The target was the N-terminal DNA-binding domain of an iron-dependent repressor from Bacillota. Its site comprised the N-terminal tail, the acidic start of the following helix, and a neighbouring, partly nonpolar surface. All structures and binding effects described here were computed and would need experimental confirmation.

Target sequence: MNIHESAEDYLEKILMLQEQKGSVRSIDIAVAMGFSKPSVSVAMKNLRENGYISMDPDGFIKLEQPGMEIAQRIYGRHRKLTAFLWR

The starting binder was an antibody Fv, numbered here sequentially along each chain: VH: EVQLVESGGGLVQPGGSLRLSCVASGLTVGSYRMSWVRQAPGKGLEWVSAIKKGSDRTYYSDSVKGRFTISRDSSMNTLYLQMDSLRVEDTAVYFCARETPYISSDSGLRLYVIDYWGQGTLVTVSS VL: QSVVTQPPSVSAAPGQKVTISCSGGSFNPNTISFSWYQQLPGTAPKLLIYDNSKRASGIPDRFSGSKSGTSATLDITGLQTGDEADYYCGTSAFFYSDTVFGGGTKLTVL

Predicted starting complex, target first:
């Protein structure tokens, strides 16, 4: 059983933003995805409670190993396509 | 005016292959999450596969993963289901379905619901 | 065999009320959302209810849905003979890509 595409979208975006900016907070995700702050907050809570992410005391989001595995699978496919088009 | 019309069903032997087509009108298939749902004769509904709006990301039930492939062709406005290594238990009417997002009142999360179904096409897998 | 369960059948007389239940006991109650579908004999399913209690366009208000925890109900009032059909609940959840359907409930109007 796969997790829902909505949850996958958040995990991918977290990884992309980490690579682009070096650190990620909920507001970065809300802006990048065009979602409301309350919706993102609920999604982050659900991902954290299920072990996909953690948050430090300053609110910075970290992908845990299950979340990183999913994000890398999705974003790795995206990076391969992007590298191909760069040629 | 939305219409989803499935075709490509038929009789096939176990181990065989079929490709189902779903031609859409009144909607653009690339603008929606699209799915296949099947119903074995006299049985209930079973979700089979979905494809993400505007993307090649695909999702499969465990019962068909590795054997079925969902795809779409934007130029033909058509959704496909390639079914390989067919088994007797794959015998069903296969429905093409459109999924529409909503914001859940309970959770605030973006979820999906099937808001339109095609008429279905029958696939019979028998020796 | 679905993890989402429904009674196999219900019946009531014309003009009466019927309640069809749906249990998704293993899902997280905070993230599960229910939908309801009507399948008239020989036809494709039709969406009745989504987001637990919202009626799809064109669905009369004698169809209503509700959720309590991991359970849902569909209420049909003012029963008509044309309501005789199979009814399926479906589930959507943040962590499950599958729509998981209940086994279906056959409504007989006597």
């Amino acid at each position: 059983m796969n997790i829902h595409e909505s949850a996958e979208d958040y995990l991918e975006k977290i990884l992309m933003l980490q690579e682009q900016k070096g650190s990620v907070r909920s507001i970065d995700i809300a802006v990048a995805m065009g979602f409301s702050k309350p919706s993102v907050s609920v999604a982050m809570k659900n991902l954290r409670e299920n072990g996909y992410i953690s948050m430090d005391p300053d609110g910075f989001i970290k992908l845990e190993q299950p979340g990183m595995e999913i994000a890398q699978r999705i974003y790795g496919r995206h990076r391969k396509l992007t590298a191909f088009l760069w040629r | 005016e939305v219409q989803l019309v499935e075709s490509g069903g038929g009789l096939v032997q176990p181990g065989g292959s079929l490709r189902l087509s779903c031609v859409a009108s009144g909607l653009t298939v690339g603008s929606y999450r699209m799915s296949w749902v099947r119903q074995a004769p006299g049985k209930g509904l079973e979700w089979v596969s979905a494809i993400k709006k505007g993307s090649d990301r695909t999702y499969y039930s465990d019962s068909v993963k590795g054997r079925f492939t969902i795809s779409r062709d934007s130029s033909m406005n058509t959704l496909y289901l390639q079914m390989d290594s067919l088994r007797v238990e794959d015998t069903a009417v296969y429905f093409c379905a459109r999924e529409t997002p909503y914001i859940s009142s309970d959770s605030g999360l973006r979820l999906y619901v099937i808001d339109y179904w095609g008429q279905g096409t029958l696939v019979t897998v028998s020796s | 065999q679905s993890v989402v369960t429904q009674p196999p059948s219900v019946s009531a007389a014309p003009g009466q009320k019927v309640t069809i239940s749906c249990s998704g006991g293993s899902f997280n109650p905070n993230t599960i959302s229910f939908s309801w579908y009507q399948q008239l004999p020989g036809t494709a399913p039709k969406l009745l209810i989504y987001d637990n209690s919202k009626r799809a366009s064109g669905i009369p208000d004698r169809f209503s849905g509700s959720k309590s925890g991991t359970s849902a109900t569909l209420d049909i009032t003012g029963l008509q003979t044309g309501d005789e059909a199979d009814y399926y609940c479906g589930t959507s959840a943040f962590f499950y890509s599958d729509t998981v359907f209940g086994g279906g409930t056959k409504l007989t109007v006597l």

In the starting model, heavy Arg33, Lys52 and Arg57 formed salt bridges with the target's acidic stretch of Glu5, Glu8, Asp9 and Glu12. Heavy CDR3 reached target Ser6, Phe35 and the helix bearing Ser39, Val42 and Ala43. Light CDR3 laid Phe94 and Phe95 against the surface around target Leu47. Each variant was compared with the parent sequence, meaning the best design up to that point.

Heavy Arg110→Gln was predicted to leave the binder holding the target about as tightly as before. Like arginine, glutamine at this CDR3 position lay against target Phe35 and kept a backbone hydrogen bond to target Ser6. Neither contact required a positive charge, which may explain the tolerance. Heavy Tyr112 gained a hydrogen bond to target Glu5 without evident benefit, and the parent sequence was retained.

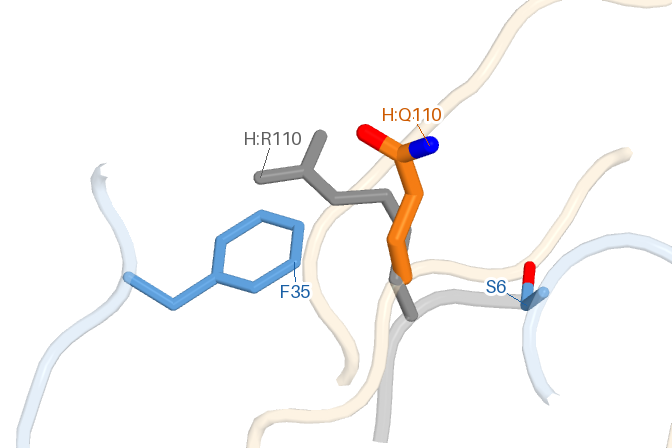
Heavy Arg110→Gln beside target Ser6 and Phe35, with the old side chain in gray, the new one in orange and target residues in blue. Throughout, dashed lines are the polar contacts of just the one model drawn; the description keeps to bonds found in a majority of the models.

Heavy Arg57→Tyr appeared, in the model, to impair binding. This CDR2 arginine had formed salt bridges with target Glu8, Asp9 and Glu12 while resting against Ile74. The tyrosine variant could not be placed reliably, so its contacts were unknown. A neutral ring would presumably be a poor substitute for a long cation among clustered carboxylates, and arginine stayed.

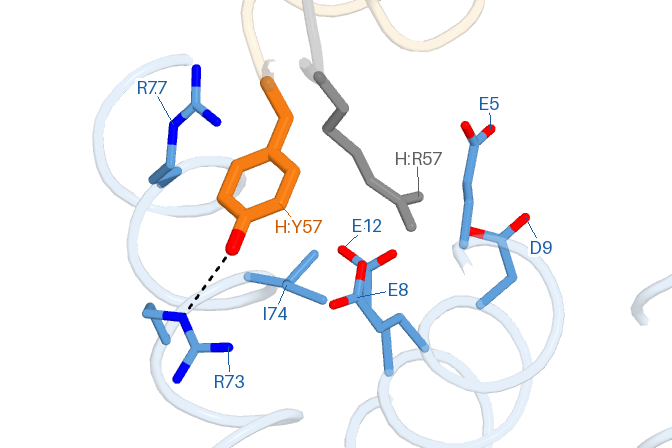
Heavy Arg57→Tyr with nearby target residues, including Glu8, Asp9, Glu12 and Ile74.

Given heavy Arg33→His, the binder was expected to bind the target far worse. Arg33, in CDR1, had made a salt bridge with target Glu5, and the histidine variant yielded no trustworthy bound arrangement. Histidine is shorter and mostly uncharged at neutral pH, so it probably could not sustain that pairing. The mutation was discarded.

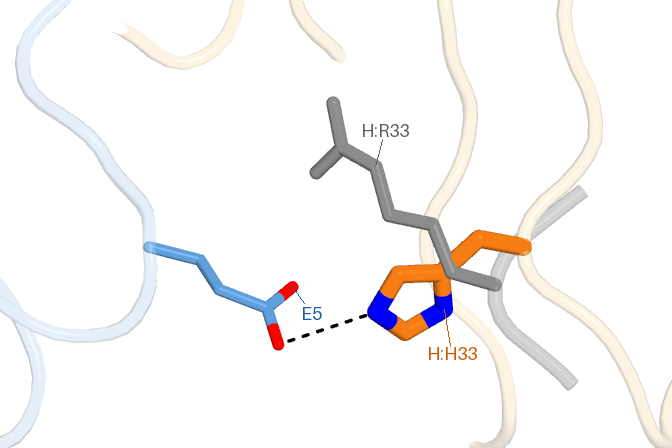
Heavy Arg33→His beside target Glu5.

The light Ala93→Asp variant was predicted to be a much stronger binder than the parent sequence. Both alanine and aspartate at this CDR3 position only grazed target His4, so direct contact did not explain the gain. Nearby, light Phe95 formed a backbone-to-backbone hydrogen bond with His4, heavy Arg33 came against His4, and heavy Tyr112 hydrogen-bonded to target Glu5, while light Phe94 lost touch with target Asn46. Aspartate may have helped settle the loop against the target's N-terminal tail. This variant became the parent sequence.

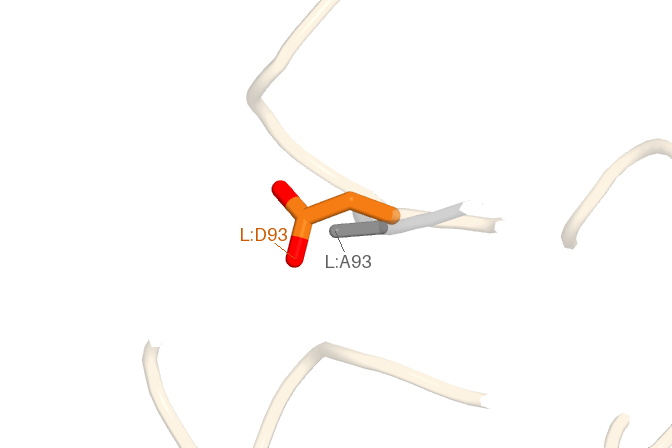
Light Ala93→Asp, with no target residue close enough to be drawn.

Light Phe94→Leu greatly weakened predicted binding. The phenylalanine ring in CDR3 had spanned target Ser6, Ala7, Tyr10, Ala43 and Leu47. Of these, leucine kept only Ala7 and Leu47, although its backbone bonded to that of target His4. Light Phe95 and heavy Arg33 lost their new contacts with His4, and heavy Arg57 lost its salt bridge to target Glu12. Hydrophobicity alone was apparently insufficient where a broad, flat ring had fitted, and Phe94 was kept.

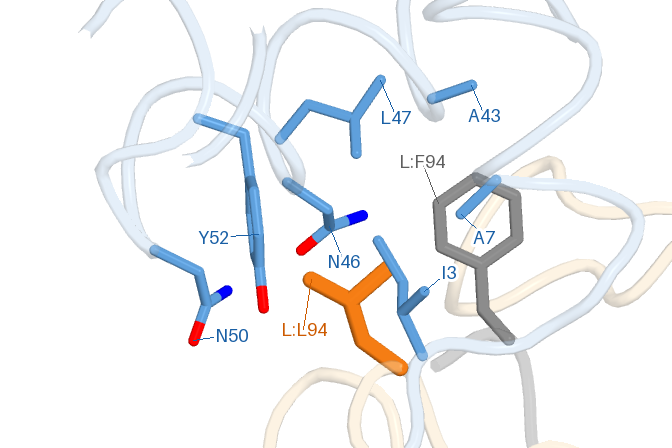
Light Phe94→Leu among target residues including Ala7, Ala43, Asn46 and Leu47.

For light Tyr96→Arg, the prediction was better binding. Tyrosine at this CDR3 position had leaned on target Met1, whereas arginine made a backbone-to-backbone hydrogen bond with target His4. Light Phe94 also bonded to the His4 backbone, as light Phe95 ceased to. Heavy Arg33 lost contact with His4, and heavy Gly108 lost its backbone hydrogen bond to target Ser39. Because the new bonds involved the main chain, arginine probably acted through the loop's alignment with the tail, perhaps aided by attraction to an acidic site. It joined Asp93 in the parent sequence.

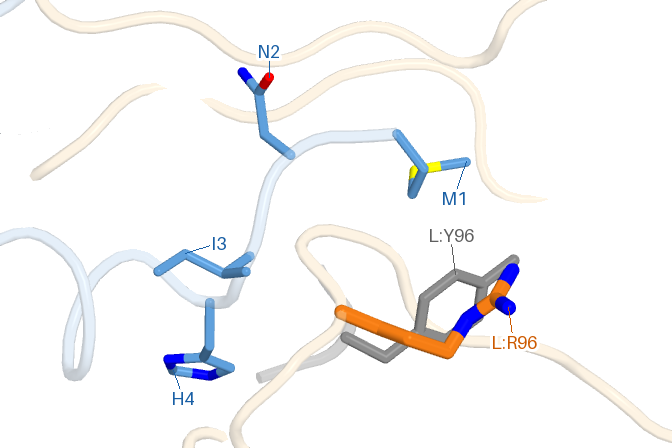
Light Tyr96→Arg beside target Met1, Asn2, Ile3 and His4.

Heavy Arg110→Tyr was predicted to make the binder hold the target far less tightly. Tyrosine preserved the backbone hydrogen bond to target Ser6 and the contact with Phe35, and it also pressed against Ser6. Heavy Gly108 regained its bond to target Ser39, while light Ser97 lost a hydrogen bond to the backbone of target Asn2. These small shifts did not readily account for so large a penalty, though a rigid ring may have fitted less well than a flexible chain. The mutation was rejected.

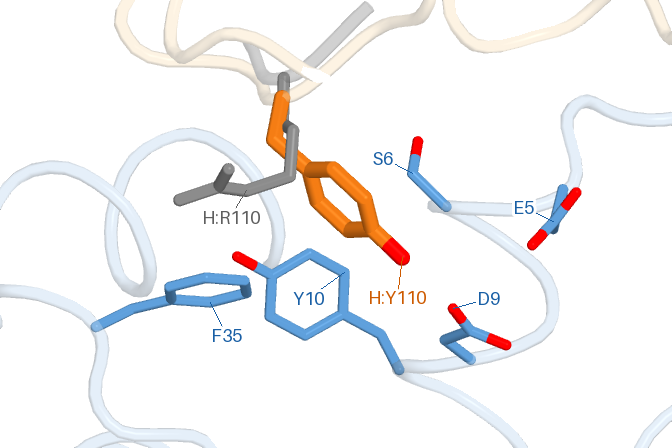
Heavy Arg110→Tyr near target Glu5, Ser6, Asp9, Tyr10 and Phe35.

Heavy Arg110→Gln, now made in the parent sequence carrying light Asp93 and Arg96, appeared to impair the modelled binding. Glutamine kept the backbone bond to target Ser6 and added further hydrogen bonding there, but no longer lay against target Phe35. Heavy Gly108 again bonded to target Ser39, while light Phe94 lost target Ala43 and light Ser97 lost its hydrogen bond to the Asn2 backbone. A mutation that had been neutral was thus costly in a new background, possibly because the shorter side chain now missed Phe35. Arg110 remained.

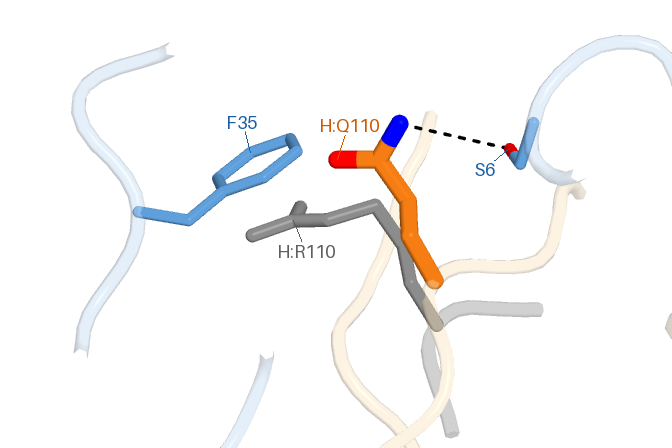
Heavy Arg110→Gln beside target Ser6 and Phe35.

With heavy Lys52→Arg, the binder was expected to bind worse. The CDR2 lysine had formed salt bridges with target Glu5 and Asp9. Arginine still touched Glu5 but paired with Glu8 and Asp9 instead, and heavy Arg57 lost its own bridge to Asp9. Light Phe94 regained target Asn46. Although charge was conserved, the bulkier guanidinium group seemed to disturb the way neighbouring cations shared the carboxylates, and lysine was retained.

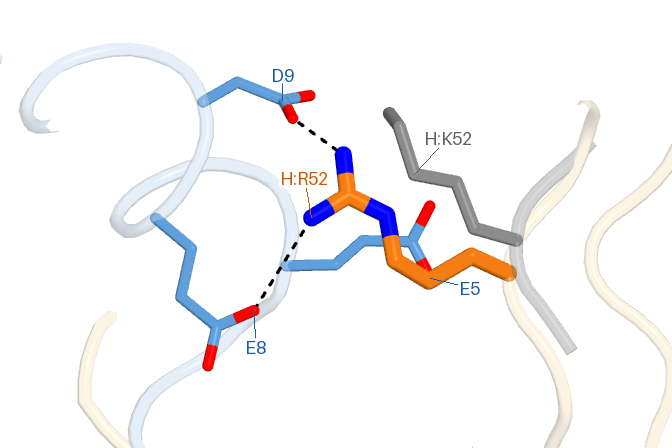
Heavy Lys52→Arg beside target Glu5, Glu8 and Asp9.

The heavy Asp56→Ser variant was computed to be neither appreciably stronger nor weaker than the parent sequence. Neither residue at this CDR2 position made a persistent contact with the target. Removing a negative charge next to heavy Arg57 might have been expected to help against an acidic surface, but the side chain was probably too remote to matter. The parent sequence was unchanged.

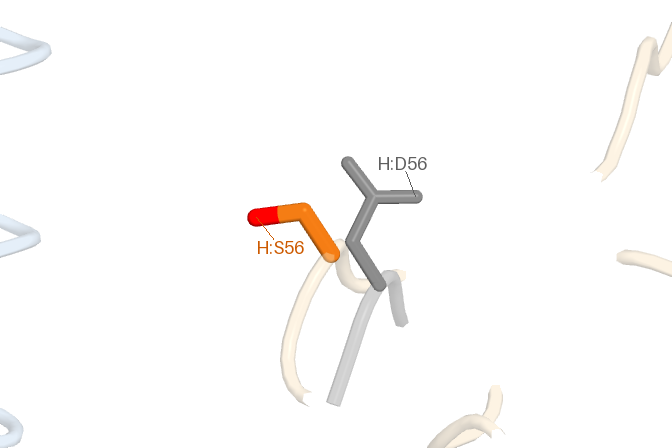
Heavy Asp56→Ser, with no target residue close enough to be drawn.

Light Arg96→Gln weakened predicted binding. The backbone hydrogen bond to target His4 disappeared, and glutamine rested against target Met1 much as the original tyrosine had. Of the residues tried here, only arginine supported that bond, which suggested that a side chain could influence a contact made by its main chain. Arginine was kept.

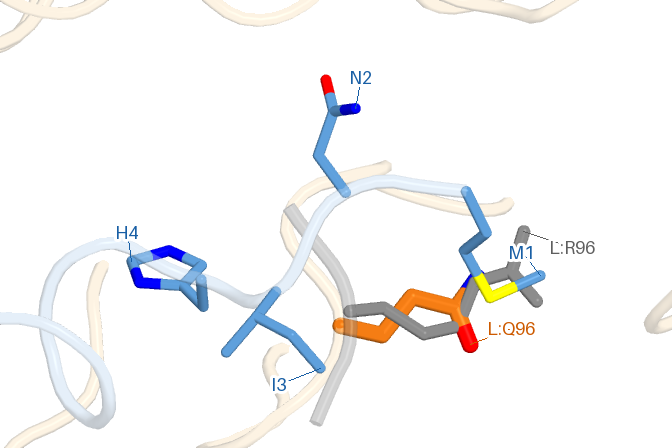
Light Arg96→Gln beside target Met1, Asn2, Ile3 and His4.

For light Phe94→Tyr, the calculation pointed to worse binding. Tyrosine retained the backbone bond with target His4 and the contacts with Ser6, Ala7 and Leu47, but lost Tyr10 and Ala43. Heavy Leu111 gained a contact with His4. The added hydroxyl may have been awkward to accommodate on this largely nonpolar surface. Leucine had also lost Tyr10 and Ala43, suggesting that phenylalanine's particular shape mattered, and it stayed.

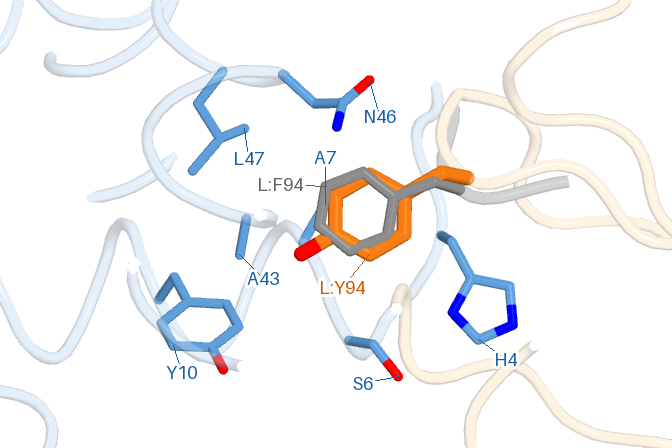
Light Phe94→Tyr among target residues including Ser6, Ala7, Tyr10, Ala43 and Leu47.

Heavy Ser107→Asp was predicted to loosen the binder's hold on the target. Serine and aspartate at this CDR3 position each only brushed target Val42, and heavy Gly108 recovered its backbone bond to target Ser39. The contacts did not explain the loss, although a carboxylate near a nonpolar side chain could be unfavourable. The mutation was not carried forward.

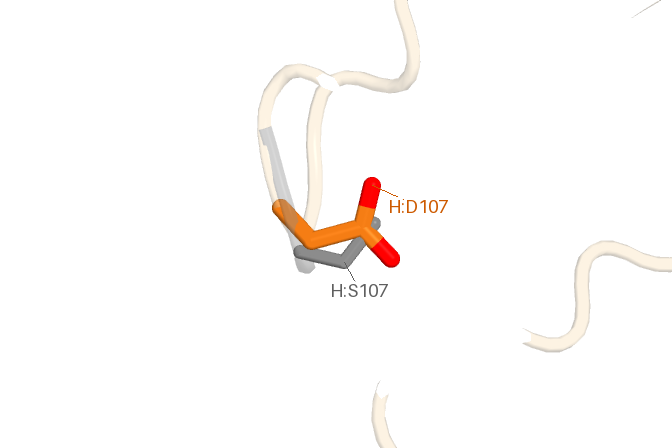
Heavy Ser107→Asp, with no target residue close enough to be drawn.

Heavy Gly108→Ile appeared to impair binding severely in the model. Glycine in CDR3 had only skimmed target Ser39 and Val42, whereas isoleucine pressed against Pro38, Ser39 and Val42 and made a backbone hydrogen bond to Ser39. Heavy Arg57 gained a bond to the backbone of target Glu5, and heavy Leu109 lost target Asn46. The added contact may have come at the cost of strain, since a β-branched residue cannot readily adopt many conformations open to glycine. Glycine was retained.

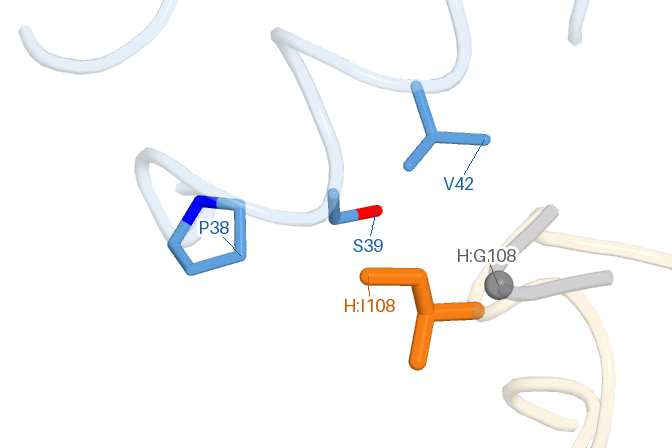
Heavy Gly108→Ile beside target Pro38, Ser39 and Val42.

Given light Asp98→Gln, the binder was expected to bind much as before. The CDR3 aspartate had made only glancing contact with target Met1, and glutamine made no lasting contact. Light Phe94 regained target Asn46, while light Ser97 lost its hydrogen bond to the Asn2 backbone. The position seemed peripheral, and the parent sequence stood.

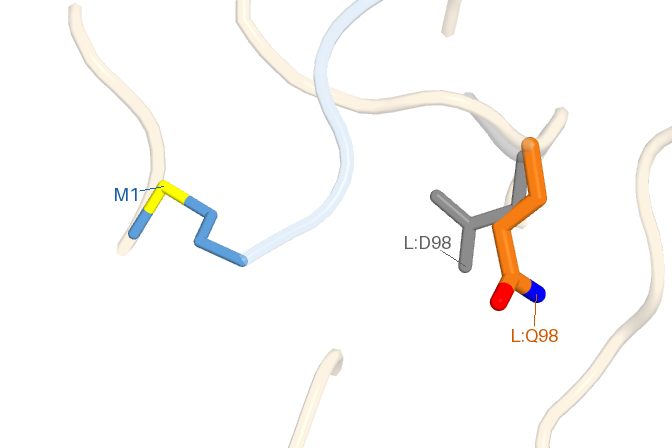
Light Asp98→Gln near target Met1.

The heavy Tyr112→Leu variant was predicted to be a stronger binder than the parent sequence. Leucine at this CDR3 position lay against target His4 and Glu5, as tyrosine had, so the ring and hydroxyl were apparently dispensable. Heavy Tyr59 gained contact with target Asn2, and light Phe94 with target Asn46. The smaller side chain may have let the surrounding loops seat more closely. The mutation was adopted.

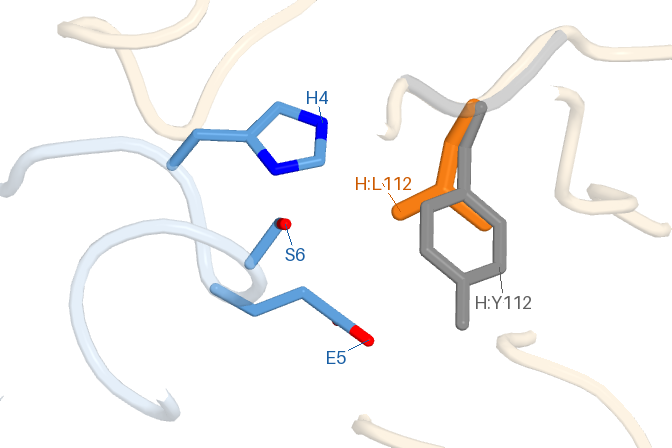
Heavy Tyr112→Leu beside target His4, Glu5 and Ser6.

The best design overall carried light Ala93→Asp, light Tyr96→Arg and heavy Tyr112→Leu. It was predicted to bind far better than the starting antibody, and its interface was modelled with confidence.

Final sequence: VH: EVQLVESGGGLVQPGGSLRLSCVASGLTVGSYRMSWVRQAPGKGLEWVSAIKKGSDRTYYSDSVKGRFTISRDSSMNTLYLQMDSLRVEDTAVYFCARETPYISSDSGLRLLVIDYWGQGTLVTVSS VL: QSVVTQPPSVSAAPGQKVTISCSGGSFNPNTISFSWYQQLPGTAPKLLIYDNSKRASGIPDRFSGSKSGTSATLDITGLQTGDEADYYCGTSDFFRSDTVFGGGTKLTVL

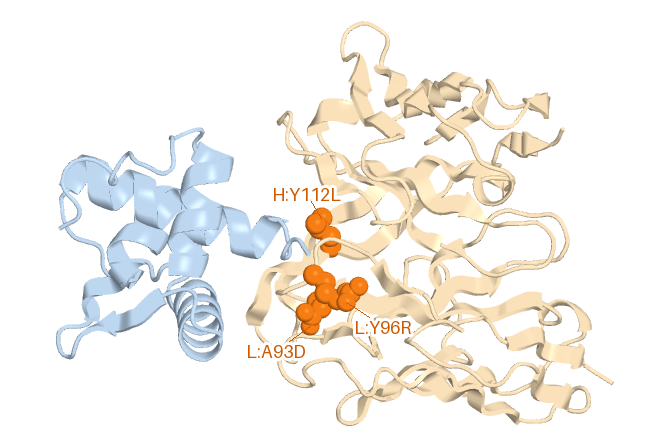
The whole final complex, with the target in pale blue, the binder in pale orange and the side chains that differ from the start as orange spheres.

Against this target, the predictions favoured well-placed cations facing Glu5, Glu8, Asp9 and Glu12: arginine at heavy 33 and 57, and lysine at heavy 52. They favoured phenylalanine at light 94, spanning target Ala7, Tyr10, Ala43 and Leu47. Light Phe95 and heavy Leu109 covered the adjoining surface, and heavy Tyr59 hydrogen-bonded to target Glu8, though these positions were never varied. Around the target's N-terminal tail, the preferred residues were aspartate at light 93, arginine at light 96 and leucine at heavy 112, with light CDR3 bonded to the backbone of target Asn2 and His4. Heavy CDR3 fared best with arginine at 110, against target Phe35, and glycine at 108.

The predictions argued against removing or reshaping the cations, replacing light Phe94 even with a similar residue, or introducing aspartate at heavy 107, isoleucine at heavy 108 or tyrosine at heavy 110. Heavy 56 and light 98 tolerated the mutations tried. Throughout, additional contacts were an unreliable guide to predicted binding, and a mutation tolerated in one parent sequence could be costly in another.